# Shaping a minibinder for a bacterial DNA polymerase subunit beta

The binder covers a mixed surface of bacterial DNA polymerase subunit beta: a helix with exposed hydrophobic and acidic side chains, a neighbouring strand, and an arginine-bearing stretch beyond it.

Target sequence: MKKTPPSKPRKVKEATIEYAVRKIKVNSAVVRERIPFDPKKIAAFCKRWKISEFSFFGSVLREDFRPDSDVDVLVSFEPNAGWSLFDLVSMQEELEVMFKRKVDLVEKEAIRNPYRRHAILAGREIIHAIN

Starting binder: DDDEEAIRKFKKRAERKLREKLEEVEEEVEEDDEDSDYKLQKKLFKLIEKVLEEYASSVDKGLTKKIRELVRRAKRILKKQYLDL

Predicted complex (target, then binder):
């Protein structure tokens, strides 16, 4: 992205960009209308599976989300949770029941492609986190 | 319940076999290069996929649909996790 100021004042350009980003990315209230979820159920799910951060990413956060779109979920686990591949399948199946649609579960710390990792982290909406 | 027990046994067998194969691959590979790490992930994905399909094909006819679906879901997670290009 070019850092040089355009013909317009810098403050106006920054406000215009910020507005465009907000318009593309929806907030958590809109996500709740698209995906029926209960925050208490998500918190309980995270506690059972030792999930330290639960986020949505992908099309559910954009205007191109369709009623039949899959839901992309990003999770981080507490240290030494030790879950296997089939545990991840079980987590995904529970979320599919909860959200009543297909879910793609991705583990944040397992993403090795740096460009994909950056894009997902920049666009995610955190729903549940522990410190 | 009988199906759940058979699925549980399949999972344990597949996980044990995968662990054995992963240990063999890790012993063969030294991670000195970033490109090696990416190539290792692709090799591991193909190995895991092959192990899952071999074990799924050995299951009795009555369990095949449930085991195939489990394998399909596991493969989708792996693809989204490691190979979403």
């Amino acid at each position: 992205m070019k850092k040089t100021p355009p013909s317009k004042p810098r403050k106006v350009k920054e406000a215009t960009i910020e507005y465009a980003v907000r318009k593309i990315k929806v907030n958590s209230a809109v996500v709740r209308e698209r995906i029926p979820f209960d925050p208490k159920k998500i918190a309980a799910f995270c506690k059972r599976w030792k999930i330290s951060e639960f986020s949505f990413f992908g099309s559910v956060l954009r205007e191109d989300f369709r009623p039949d779109s899959d839901v992309d979920v990003l999770v981080s686990f507490e240290p030494n949770a030790g879950w296997s591949l089939f545990d991840l399948v079980s987590m995904q199946e529970e979320l599919e029941v909860m959200f009543k649609r297909k879910v793609d579960l991705v583990e944040k710390e397992a993403i090795r492609n740096p460009y994909r990792r950056h894009a997902i982290l920049a666009g995610r909406e955190i729903i549940h986190a522990i410190n | 319940d009988d199906d759940e027990e058979a699925i549980r046994k399949f999972k344990k067998r597949a996980e044990r076999k995968l662990r054995e194969k992963l240990e063999e691959v890790e012993e063969e590979v030294e991670e000195d290069d970033e490109d090696s790490d990416y190539k290792l992930q692709k090799k591991l994905f193909k190995l895991i996929e092959k192990v899952l399909e071999e074990y799924a094909s050995s299951v009795d006819k009555g369990l095949t649909k449930k085991i195939r679906e489990l394998v399909r879901r596991a493969k989708r997670i792996l693809k989204k996790q490691y190979l979403d290009l």

The binder's first helix meets target Phe86, its second reaches target Arg112, and its third runs from target Leu85 across Asp104 to Arg116. All structures and binding effects here are computed predictions, with nothing measured in an assay.

## The first helix and the Arg112 edge

What does tyrosine in place of the binder's Leu22 do?

Prediction: The variant ranks about level with the start and is not kept. Neither side chain at this first-helix position makes lasting contact with the target.

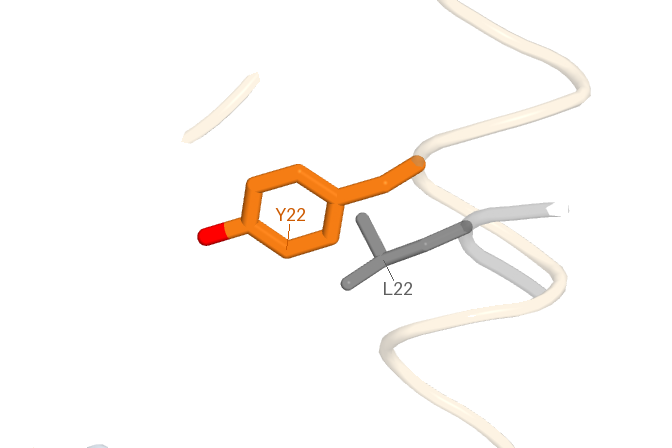
Tyrosine (orange) in place of Leu22 (gray), with no target residue (blue in other close-ups) near enough to draw. Dashes in these pictures mark polar contacts in a single prediction; only those that persist from model to model count as bonds in the text.

How does arginine in place of Gln41 fare?

Prediction: Predicted affinity holds steady, so glutamine stays. Either second-helix residue rests against target Arg112, though in the variant binder Gln81 loses contact with target Ala110 and the Glu107 backbone.

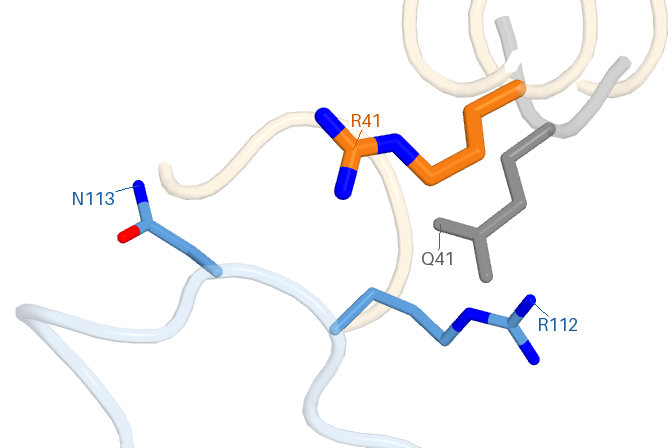
Arginine in place of Gln41, beside target Arg112 and Asn113.

## Along the target's helix and strand

What follows from leucine in place of both Phe10 and Ile77, with glutamine in place of Lys80?

Prediction: This scores far below the start and is dropped. Binder position 10 lets go of target Phe86, position 77 loses target Leu85 and Gln92, and position 80 gives up its salt bridge to target Asp104. Poorer shape matching and the missing charge may both contribute.

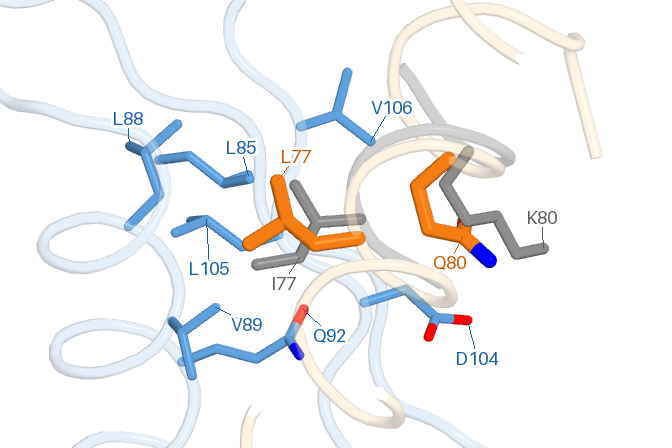
Leucine in place of Ile77 and glutamine in place of Lys80, near target Leu88, Val89 and Asp104.

Does asparagine in place of Gln81 matter?

Prediction: The ranking hardly moves, and glutamine remains. The shorter third-helix amide loses a hydrogen bond to target Arg116 but bonds to the target backbone at Leu105 as well as Glu107, which may compensate.

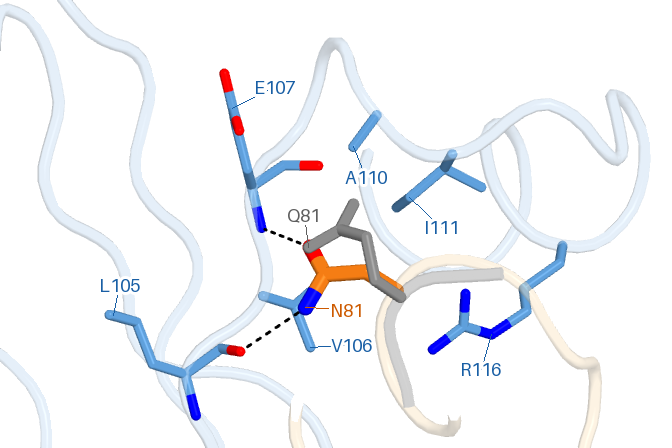
Asparagine in place of Gln81, beside target Leu105, Val106 and Glu107.

What about phenylalanine in place of Arg73, leucine in place of Arg76 and isoleucine in place of Gln81?

Prediction: Predicted affinity decreases sharply, and the set is discarded. Originally the arginines pair with target Glu93, Glu96 and Asp104, while the glutamine bonds to the target's strand. Hydrophobic replacements cannot do this, which may be why the variant has no reliable placement.

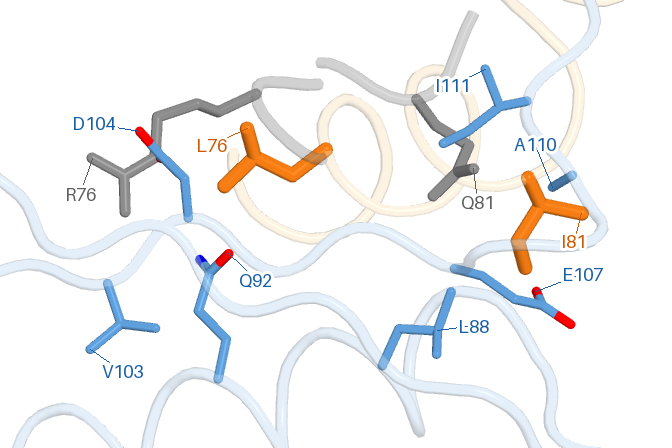
Isoleucine in place of Gln81 and leucine in place of Arg76, overlaid on the earlier pose near target Asp104 and Glu107.

## The binder's tail and neighbouring contacts

What happens with leucine in place of Ile48, arginine in place of Lys66 and glutamine in place of the binder's Leu85?

Prediction: The variant ranks better and becomes the best design so far. Helical positions 48 and 66 have no persistent target contact before or after, while the binder's terminal Gln85 gains a hydrogen bond to target Asn113. That bond may help, but no mutation is tested alone.

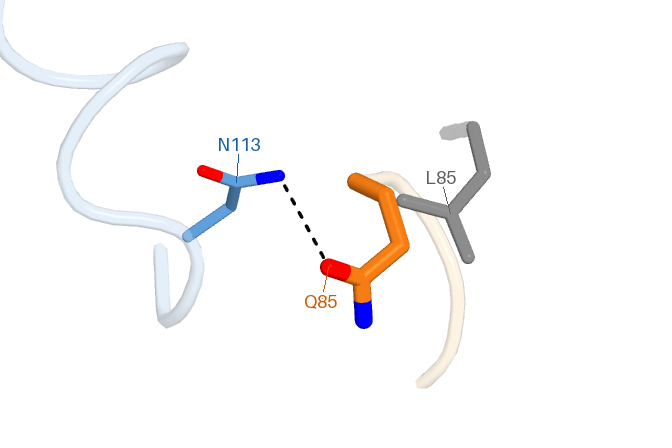
Glutamine in place of binder Leu85, beside target Asn113.

How does this design respond to glutamine in place of both Arg76 and Lys80, plus aspartate in place of Leu78?

Prediction: The combination is expected to hurt greatly and is rejected. Its docking is uncertain, but it removes positive charges beside target Asp104 and puts an acid where leucine meets target Leu85, both plausible costs.

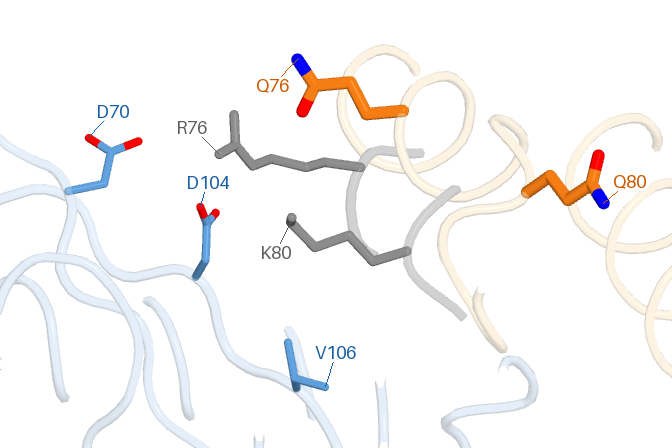
Glutamine in place of Arg76 and Lys80, overlaid on the earlier pose near target Asp70, Asp104 and Val106.

What comes of histidine in place of Glu15, leucine in place of Gln41 and lysine in place of Arg73?

Prediction: The variant ranks far worse than the best design so far and is set aside. The original residues respectively hydrogen-bond to target Ser84, touch target Arg112 and pair with target Glu93 and Glu96. Without a dependable new pose, the contacts cannot identify the cause.

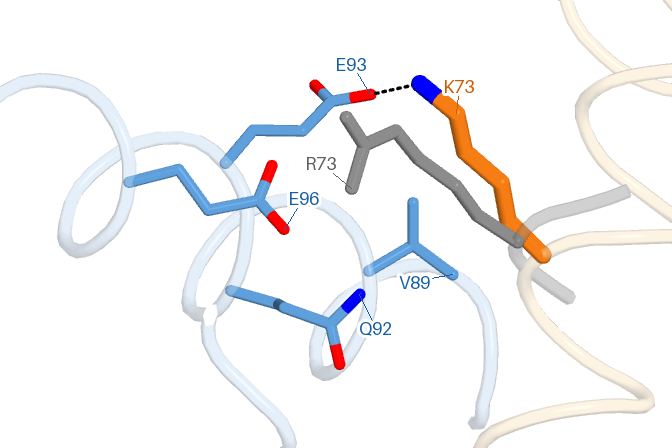
Lysine in place of Arg73, near target Val89, Glu93 and Glu96.

And tryptophan in place of Leu70, methionine in place of Leu78 and histidine in place of Lys80?

Prediction: These are predicted to diminish binding greatly and are not adopted. No trustworthy pose emerges. Tryptophan might crowd target Phe86 and Val89, which binder Leu70 only grazes, and mostly neutral histidine may suit target Asp104 less than lysine does.

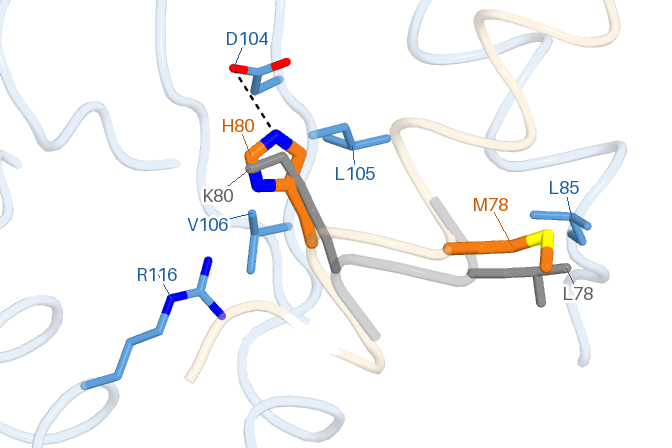
Histidine in place of Lys80 and methionine in place of Leu78, near target Asp104 and Leu85.

What is the effect of glycine in place of Leu83?

Prediction: Predicted affinity increases greatly, making this the best design so far. Leucine has no stable target contact in this tail position, and glycine merely brushes target Arg116. Elsewhere, binder Asp37 and Leu40 engage target Arg112, binder Arg76 trades target Asp70 for Glu96, and binder Arg72 no longer sits near the like-charged target Lys102. Glycine's flexibility may let the binder settle differently.

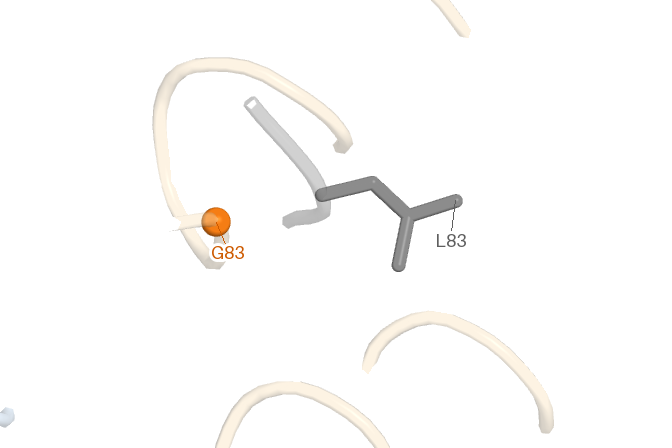
Glycine in place of Leu83, with the old binder overlaid on the new pose and no target residue near enough to draw.

## The acidic patch and the target's arginines

What does lysine in place of Arg73 do alone?

Prediction: It scores about level with the best design so far, and arginine stays. Lysine still touches target Val89 and pairs with Glu93, suggesting that its lost salt bridge to target Glu96 is dispensable.

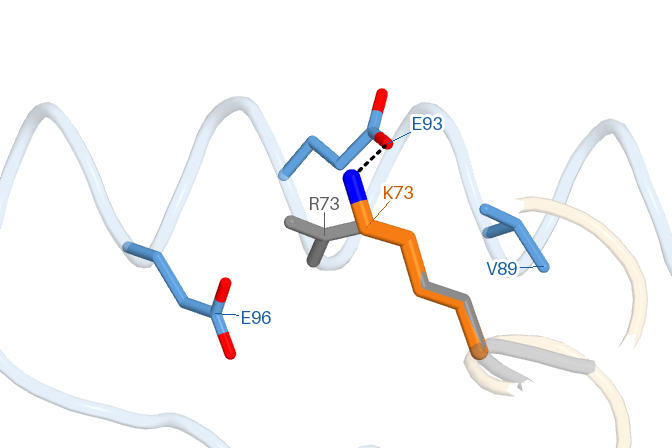
Lysine in place of Arg73, facing target Val89, Glu93 and Glu96.

What if lysine in place of Arg73 comes with serine in place of Asp32 and asparagine in place of Asp33?

Prediction: Expected binding is essentially unchanged, and none is kept. In a previously unengaged binder loop, Ser32 now meets target Arg112 and Asn33 skims target Asn113. Lysine again pairs with target Glu93 but not Glu96.

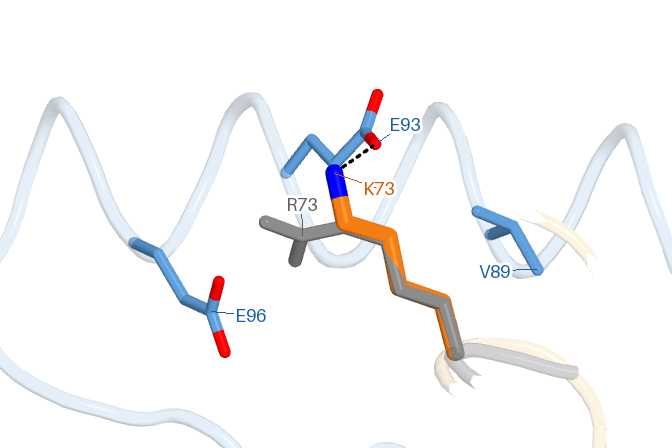
Lysine in place of Arg73, alongside target Val89, Glu93 and Glu96.

How do glutamine in place of Lys11, methionine in place of Leu40 and glutamate in place of Gly83 fare?

Prediction: The variant ranks worse and is dropped. Binder position 11 still touches target Phe86, position 40 loses target Arg112, and Glu83 gains a salt bridge to target Arg116. Lost packing or tail flexibility may outweigh that new pairing.

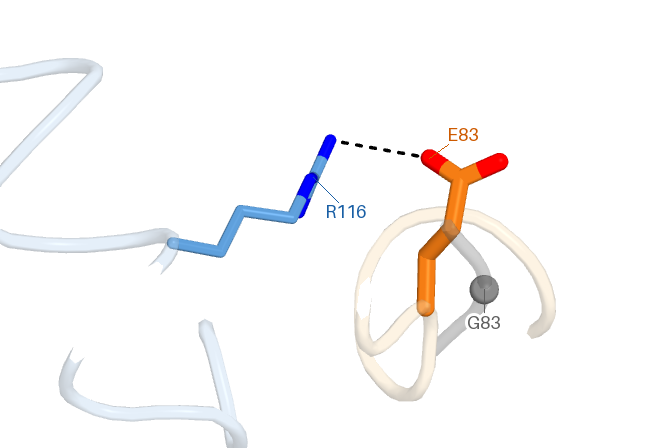
Glutamate in place of Gly83, beside target Arg116.

What about leucine in place of Phe10, aspartate in place of Arg76 and tyrosine in place of Gly83?

Prediction: Predicted affinity decreases steeply, so none carries forward. The binder cannot be placed with confidence. Aspartate probably repels target Glu96 and Asp104, the arginine's partners, though losing the ring against target Phe86 or the tail glycine could also matter.

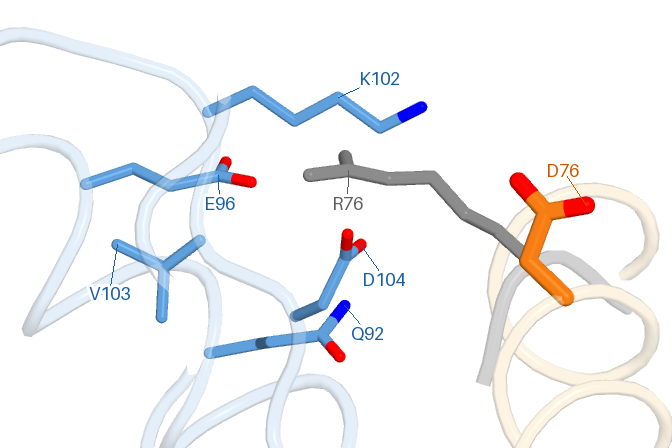
Aspartate in place of Arg76, near target Glu96, Lys102 and Asp104.

Where do phenylalanine in place of Leu78, glutamine in place of Lys80 and histidine in place of Tyr82 lead?

Prediction: The variant scores far below the best design so far and is discarded. Binder positions 78 and 82 now only graze target Leu85 and Arg112 respectively, and position 80 loses its salt bridge to target Asp72. Looser packing and lost charge may share responsibility.

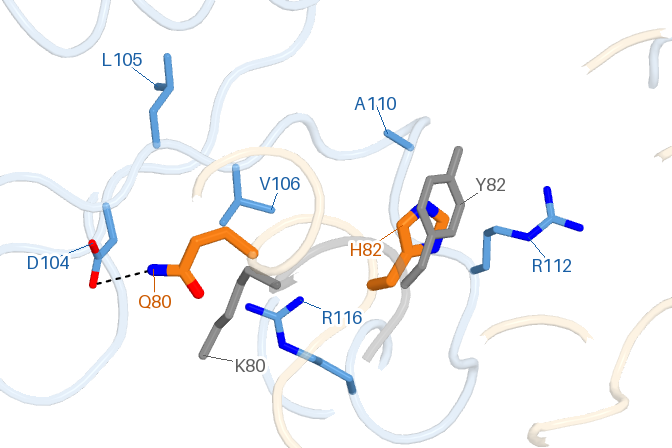
Glutamine in place of Lys80 and histidine in place of Tyr82 near target Asp104, Arg112 and Arg116, with the old binder overlaid on the new pose.

Does arginine in place of Lys79 make a difference?

Prediction: It ranks about the same, so lysine stays. Neither third-helix residue holds a target contact, although neighbouring binder Lys80 now touches target Phe57.

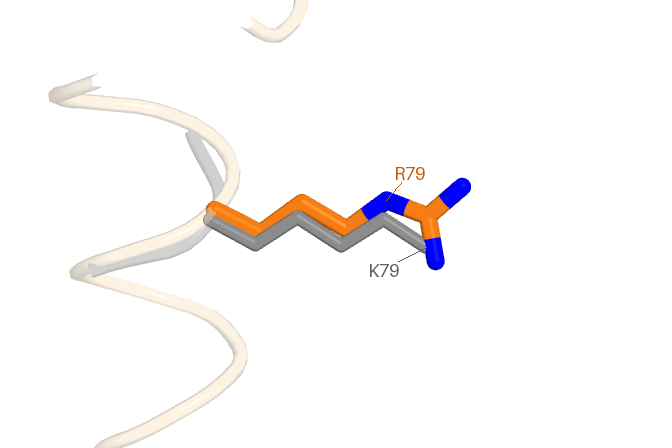
Arginine in place of Lys79, with no target residue near enough to draw.

## The whole interface

The best design overall ranks far better than the start. It carries leucine in place of Ile48, arginine in place of Lys66, glycine in place of Leu83 and glutamine in place of binder Leu85.

Final binder: DDDEEAIRKFKKRAERKLREKLEEVEEEVEEDDEDSDYKLQKKLFKLLEKVLEEYASSVDKGLTKRIRELVRRAKRILKKQYGDQ

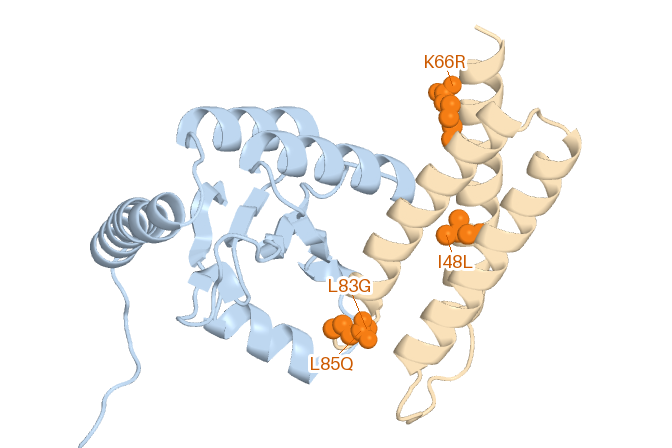
The final complex, with the target pale blue, the binder pale orange and side chains that differ from the start as orange spheres.

The predictions favor hydrophobic cover for target Leu85, Phe86, Leu88 and Val89, supplied by binder Phe10, Ala14, Ala74, Ile77 and Leu78. They favor positive side chains at binder positions 73, 76 and 80, facing the target's acids, with lysine tolerated at 73. Binder position 81 accepts either amide for bonding to the target's strand. Glycine at binder position 83 is the only mutation predicted to boost binding on its own, and it comes with binder Asp37 and Leu40 meeting target Arg112.

The predictions disfavor removing the charge of binder Arg76 or Lys80, or replacing binder Phe10 or Leu78. Every such variant ranks far worse, although each carries other mutations, so the individual costs remain uncertain.